# Fitting an antibody to a Halomonas DUF3568 family protein

The surface this antibody covers is a helical stretch where charged and nonpolar side chains mingle, bordered by arginines and tyrosines on nearby strands and loops. It belongs to the target, a DUF3568 family protein from Halomonas. Every structure and outcome here comes from computation, with nothing measured at the bench.

Target sequence: MRRWLLGFVLTVTLGGCASMAPPAPAEPATGNVPGSVVEVLDESMALLMESGYVIRHADADLGRVEAILGRWPGYRVRLEVQPAERGSRVEMTALRGGYPLPPDLLEPWLMTLRSRLGSGL

Starting antibody Fv: VH: QVQLVQSGAEVKKPGASVKVSCKASGYTFTNAYMHWVRQAPGQGLEWMGRIDPSDGSTKYAPRLQDRVTMTRDTSTSTVYMELSSLRSEDTAVYYCARLSLTDPRNKTVWGQGTTVTVSS VL: DVVMTQSPLSLPVTLGQPASISCKSSQSLYEEIVGTNLNWFQQRPGQSPRRLIYKVSNRDSGVPDRFSGSGSGTDFTLKISRVEAEDVGVYYCMQSLYFPFTFGQGTRLEIK

Antibody residues are marked HC (heavy chain) or LC (light chain) and numbered sequentially along each chain; unmarked residues are the target's. Each trial mutates the baseline, the best design so far, and is compared with it.

## The helical face and its charged border

Trial 1. HC R50 forms a salt bridge with E107, HC D103 hydrogen-bonds to S115, and LC V34 rests on P108. What happens with HC R50→H, HC D103→N and LC V34→F?

Prediction: Binding is greatly reduced, and the model finds no reliable pose. Losing the salt bridge may contribute, but the mutations cannot be judged separately.

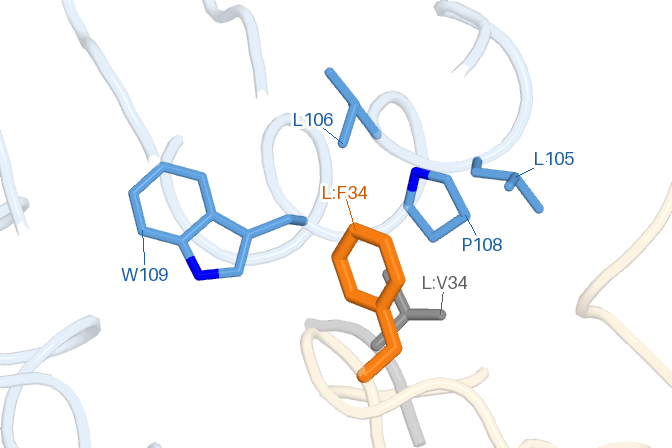
LC V34→F with L105, L106, P108 and W109, showing the old side chain in gray, the new in orange and target residues in blue. Dashes in these pictures mark polar contacts in a single prediction; the text counts only contacts that most of the models share.

Trial 2. HC D55 pairs with R89. What does HC D55→R do?

Prediction: Binding drops sharply, with no dependable placement of the antibody. Reversing the charge probably turns attraction to R89 into repulsion.

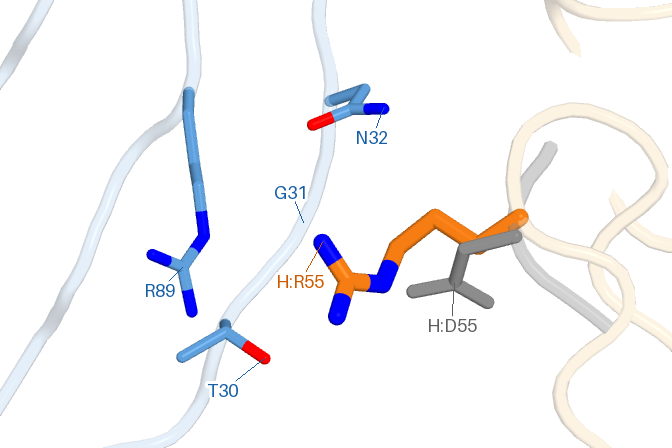
HC D55→R with target T30, G31, N32 and R89.

Trial 3. In CDR-H3, HC T102 hydrogen-bonds to T112 and HC N106 to S115. How do HC T102→V and HC N106→Y fare together?

Prediction: Binding is improved, and both mutations enter the baseline. The valine only grazes P108 and T112, while the tyrosine lies against S115, G120 and L121. HC R98 gains a hydrogen bond to the L121 backbone, and LC V34 reaches W109. The added packing plausibly outweighs the lost hydrogen bonds.

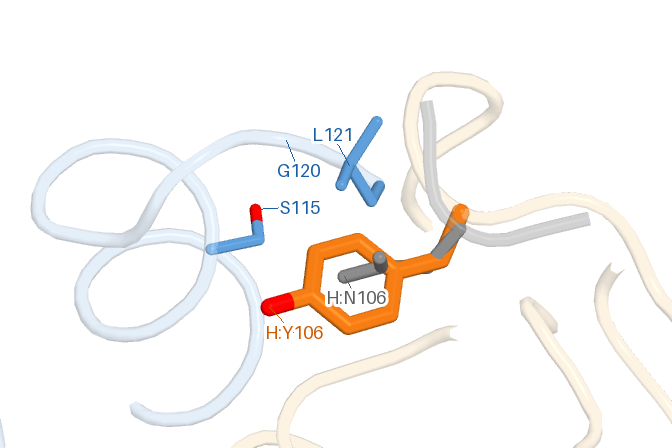
HC N106→Y with S115, G120 and L121.

## CDR-L1 and the heavy-chain loops

Trial 4. HC R105 sits against the like-charged R116, LC E31 pairs with R96, and LC I33 touches Y53 and W109. What follows from HC R105→H, LC E31→M and LC I33→W?

Prediction: Binding is much reduced. The histidine skims S119 and the methionine meets L105. The tryptophan contacts Y53, Y75, L101, L106 and W109, with a backbone hydrogen bond to S51. However, the R96 and R89 salt bridges disappear, as does the hold of HC Y33 on E107. Broader packing apparently cannot repay those losses.

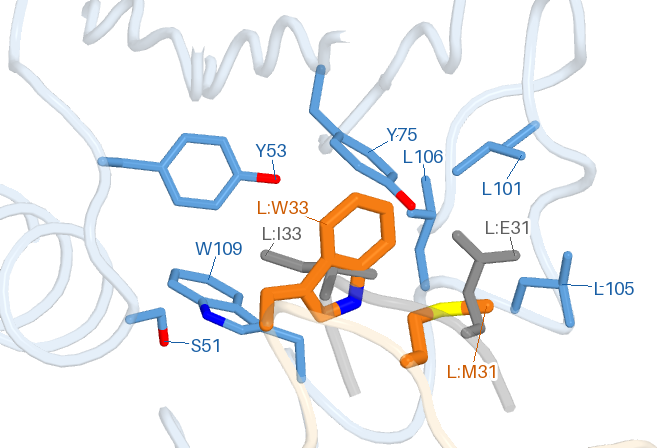
LC I33→W and LC E31→M with S51, Y53, Y75, L101, L105, L106 and W109.

Trial 5. HC S54 touches N32, HC D103 bonds to S115, and LC E31 pairs with R96. What about HC S54→Y, HC D103→H and LC E31→W?

Prediction: A large reduction in binding, with no trustworthy pose. Added bulk or the removal of acidic groups could be responsible.

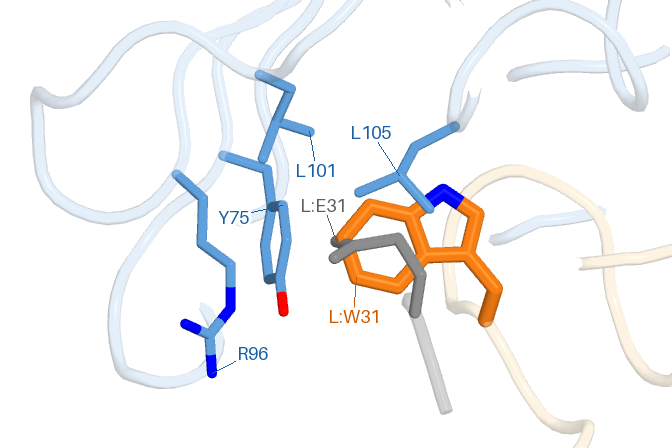
LC E31→W with Y75, R96, L101 and L105.

Trial 6. HC Y106 covers S115, G120 and L121, LC E31 pairs with R96, and LC V34 meets P108 and W109. Where do HC Y106→D, LC E31→D and LC V34→L lead?

Prediction: Binding falls steeply, and the arrangement of the complex is uncertain. Replacing a packed ring with a small charged group is one plausible cause, though the shorter acid or larger leucine on LC may also matter.

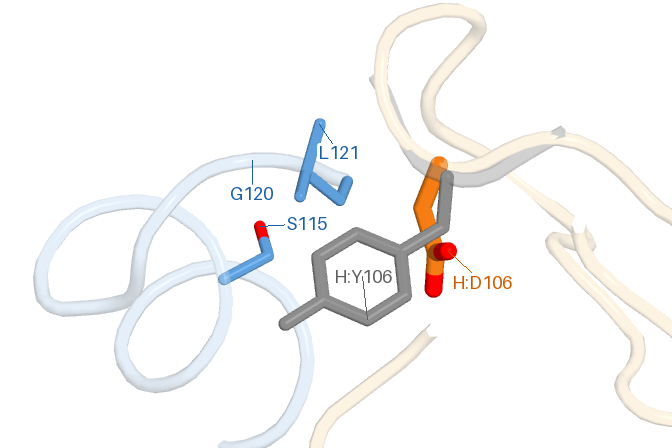
HC Y106→D, overlaid on the baseline pose, with S115, G120 and L121.

## Around R114, N32 and P108

Trial 7. HC N31 lightly brushes R114. What does HC N31→D bring?

Prediction: Binding is essentially unchanged, so the baseline stays. The aspartate only brushes R114 and S119, forming no salt bridge, which may explain the indifference. Elsewhere, HC Y27 meets L121 and HC Y106 bonds to the G120 backbone, without evident benefit.

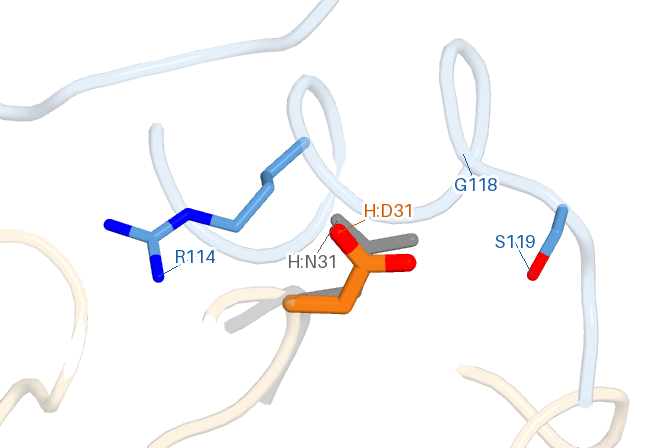
HC N31→D with R114, G118 and S119.

Trial 8. HC S54 lies against N32. How does HC S54→H compare?

Prediction: Binding is reduced. The histidine keeps that contact, both it and HC D55 hydrogen-bond to N32, and HC T30 gains a backbone hydrogen bond with R114. These gains do not explain the decline.

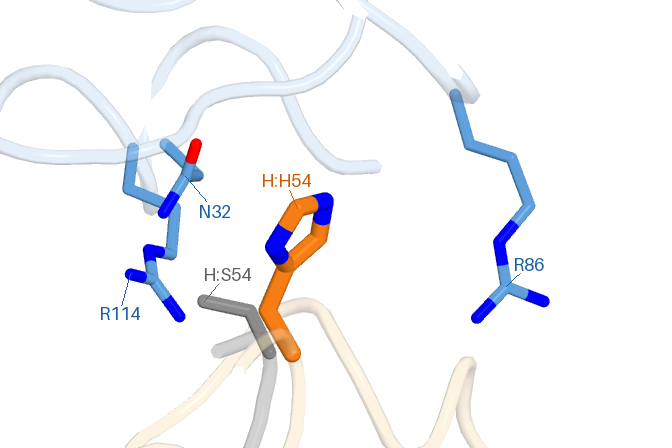
HC S54→H with N32, R86 and R114.

Trial 9. LC N37 scarcely reaches P108. What comes of LC N37→Q?

Prediction: Improved binding, and the mutation joins the baseline. Glutamine, one methylene longer, settles against P108. HC Y27 also meets L121, but that happened without benefit in trial 7, so the extra reach is the likelier explanation.

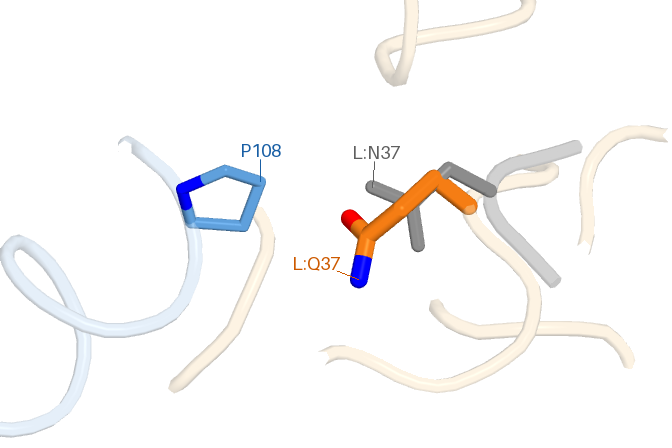
LC N37→Q with P108.

## The acidic patch and the N32 edge

Trial 10. HC Y27 now rests on L121, and HC R50 pairs with E107. What is the effect of HC Y27→F with HC R50→H?

Prediction: Binding is strongly reduced. The phenylalanine makes no lasting contact, and the histidine hardly reaches E107. HC R98 loses its bond to L121, and HC R105 its contact with G120. Shorter and mostly neutral, histidine is probably a poor substitute for this arginine, although neither this trial nor trial 1 isolates it.

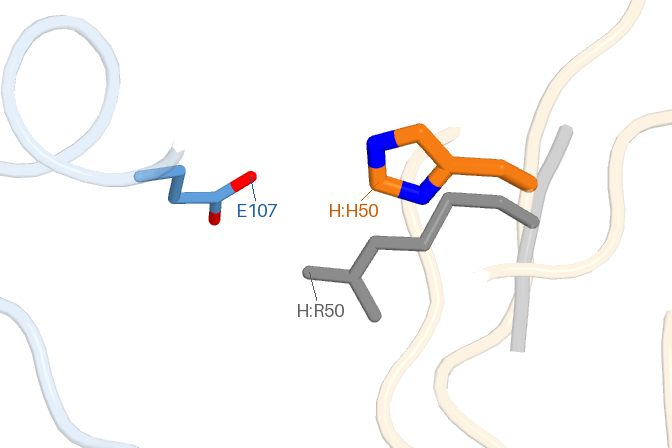
HC R50→H with E107.

Trial 11. HC S54 still touches N32. What if it gains a methyl group, through HC S54→T?

Prediction: Reduced binding. The threonine keeps N32 and hydrogen-bonds to R114. Further bonds link HC N31 to R114, and HC D52 and HC D55 to N32, while HC R105 leaves G120. The contacts give no clear cause, but together with trial 8 the result suggests that serine's small size matters.

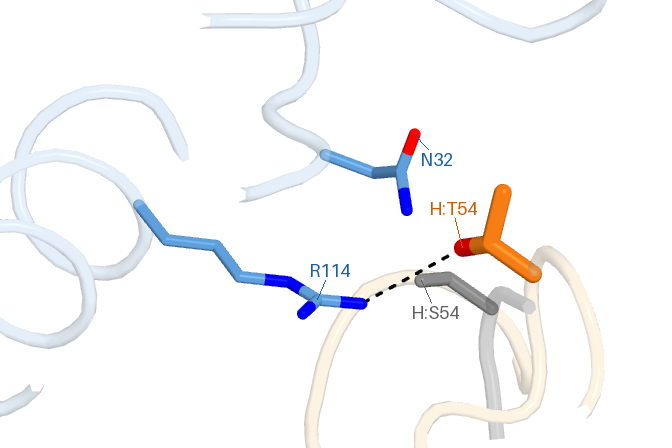
HC S54→T with N32 and R114.

Trial 12. LC F99 lies over D104 and E107, while HC P104 and LC F101 have no consistent target contact. How do HC P104→D, LC F99→P and LC F101→Y play out?

Prediction: Binding improves, and all three are carried forward. The proline keeps contact with D104, the tyrosine hydrogen-bonds to E107, and the aspartate finds no steady partner. HC K59 adds a salt bridge to E107, and HC R105 shifts from G120 to R116. Polar partners may suit E107 better than a phenyl ring, but no mutation can take sole credit.

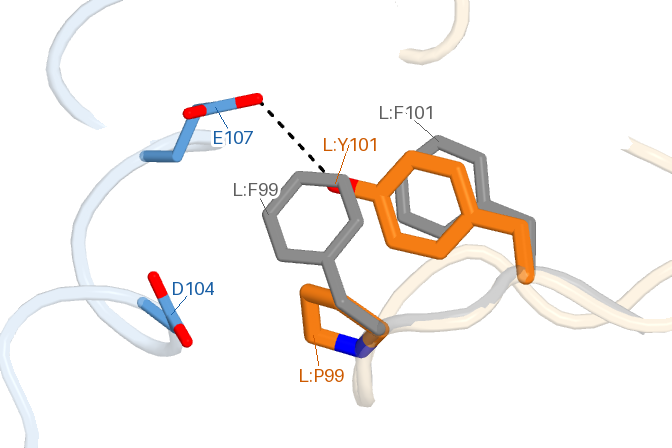
LC F99→P and LC F101→Y with target D104 and E107.

Trial 13. HC S54 touches N32, LC E31 pairs with R96 and touches L101, and LC Y101 bonds to E107. What results from HC S54→D, LC E31→N and LC Y101→V?

Prediction: Binding is far weaker, and no convincing pose emerges. Removing the charge facing R96 and the hydroxyl facing E107 could both hurt, as could replacing the serine.

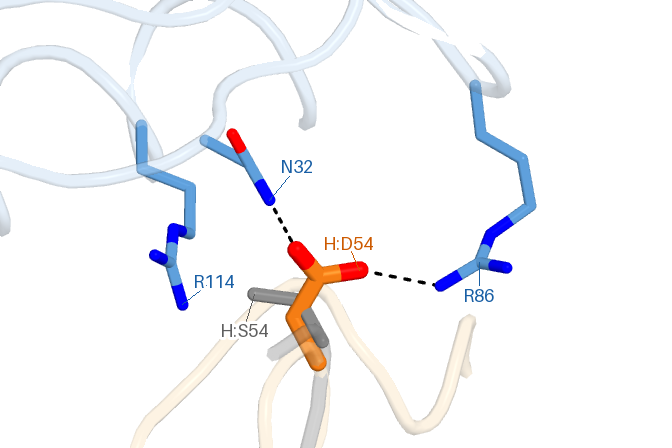
HC S54→D with N32, R86 and R114.

Trial 14. HC T30 and HC N31 graze R114, and LC P99 touches D104. What do HC T30→Q, HC N31→Y and LC P99→Y do?

Prediction: Binding stays about level, and the baseline stands. HC Q30 skims R86 and R114, while HC Y31 contacts V33, P34 and R114 and bonds to the R86 backbone. LC Y99 touches D104 and hydrogen-bonds to E107, but HC K59 and LC Y101 lose their links to E107. HC Y106 also leaves G120, and the charge of HC R105 nears R116. Gains and losses seem to cancel.

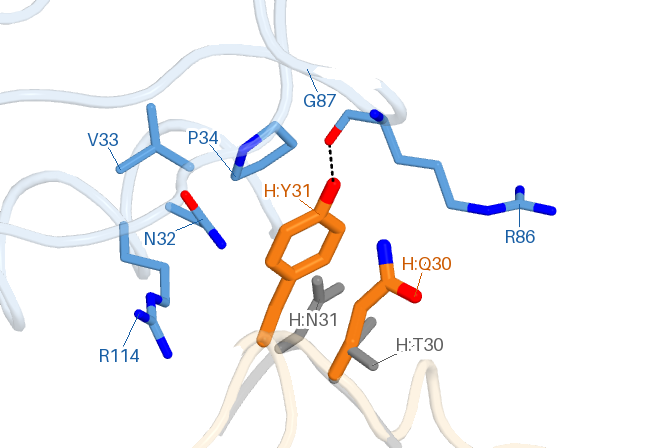
HC N31→Y and HC T30→Q with N32, V33, P34, R86, G87 and R114.

## The whole interface

The best design comes from trial 12, with predicted binding greatly improved over the start. It carries HC T102→V, HC P104→D, HC N106→Y, LC N37→Q, LC F99→P and LC F101→Y.

Final sequence: VH: QVQLVQSGAEVKKPGASVKVSCKASGYTFTNAYMHWVRQAPGQGLEWMGRIDPSDGSTKYAPRLQDRVTMTRDTSTSTVYMELSSLRSEDTAVYYCARLSLVDDRYKTVWGQGTTVTVSS VL: DVVMTQSPLSLPVTLGQPASISCKSSQSLYEEIVGTQLNWFQQRPGQSPRRLIYKVSNRDSGVPDRFSGSGSGTDFTLKISRVEAEDVGVYYCMQSLYPPYTFGQGTRLEIK

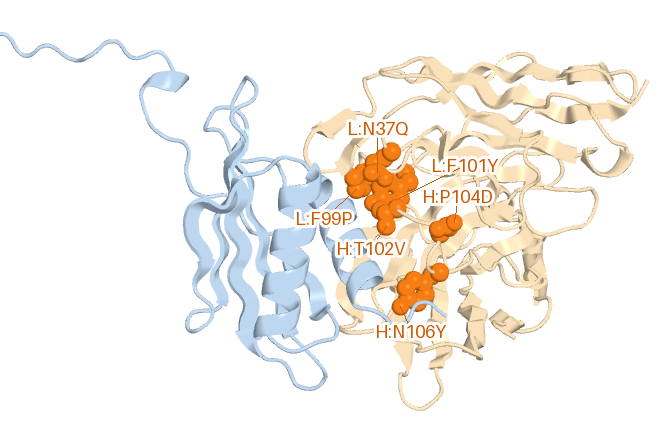
The final complex, with the target pale blue, the antibody pale orange and side chains that differ from the start as orange spheres.

The predictions favor matched charges around a packed helical face. Acidic HC D52, HC D55, LC E31 and LC E32 meet R114, R89, R96 and R71, respectively. E107 takes basic HC R50 and HC K59, plus the hydroxyl of LC Y101. For packing, the favored design places HC V102, LC V34 and LC Q37 around P108, LC I33 against Y53 and W109, and aromatic HC Y106 against L121.

The predictions argue most directly against reversing the charge of HC D55 or enlarging HC S54. More tentatively, since those mutations came in groups, they discourage replacing HC R50, HC D103 or LC E31, and trading established salt bridges for bulkier packing.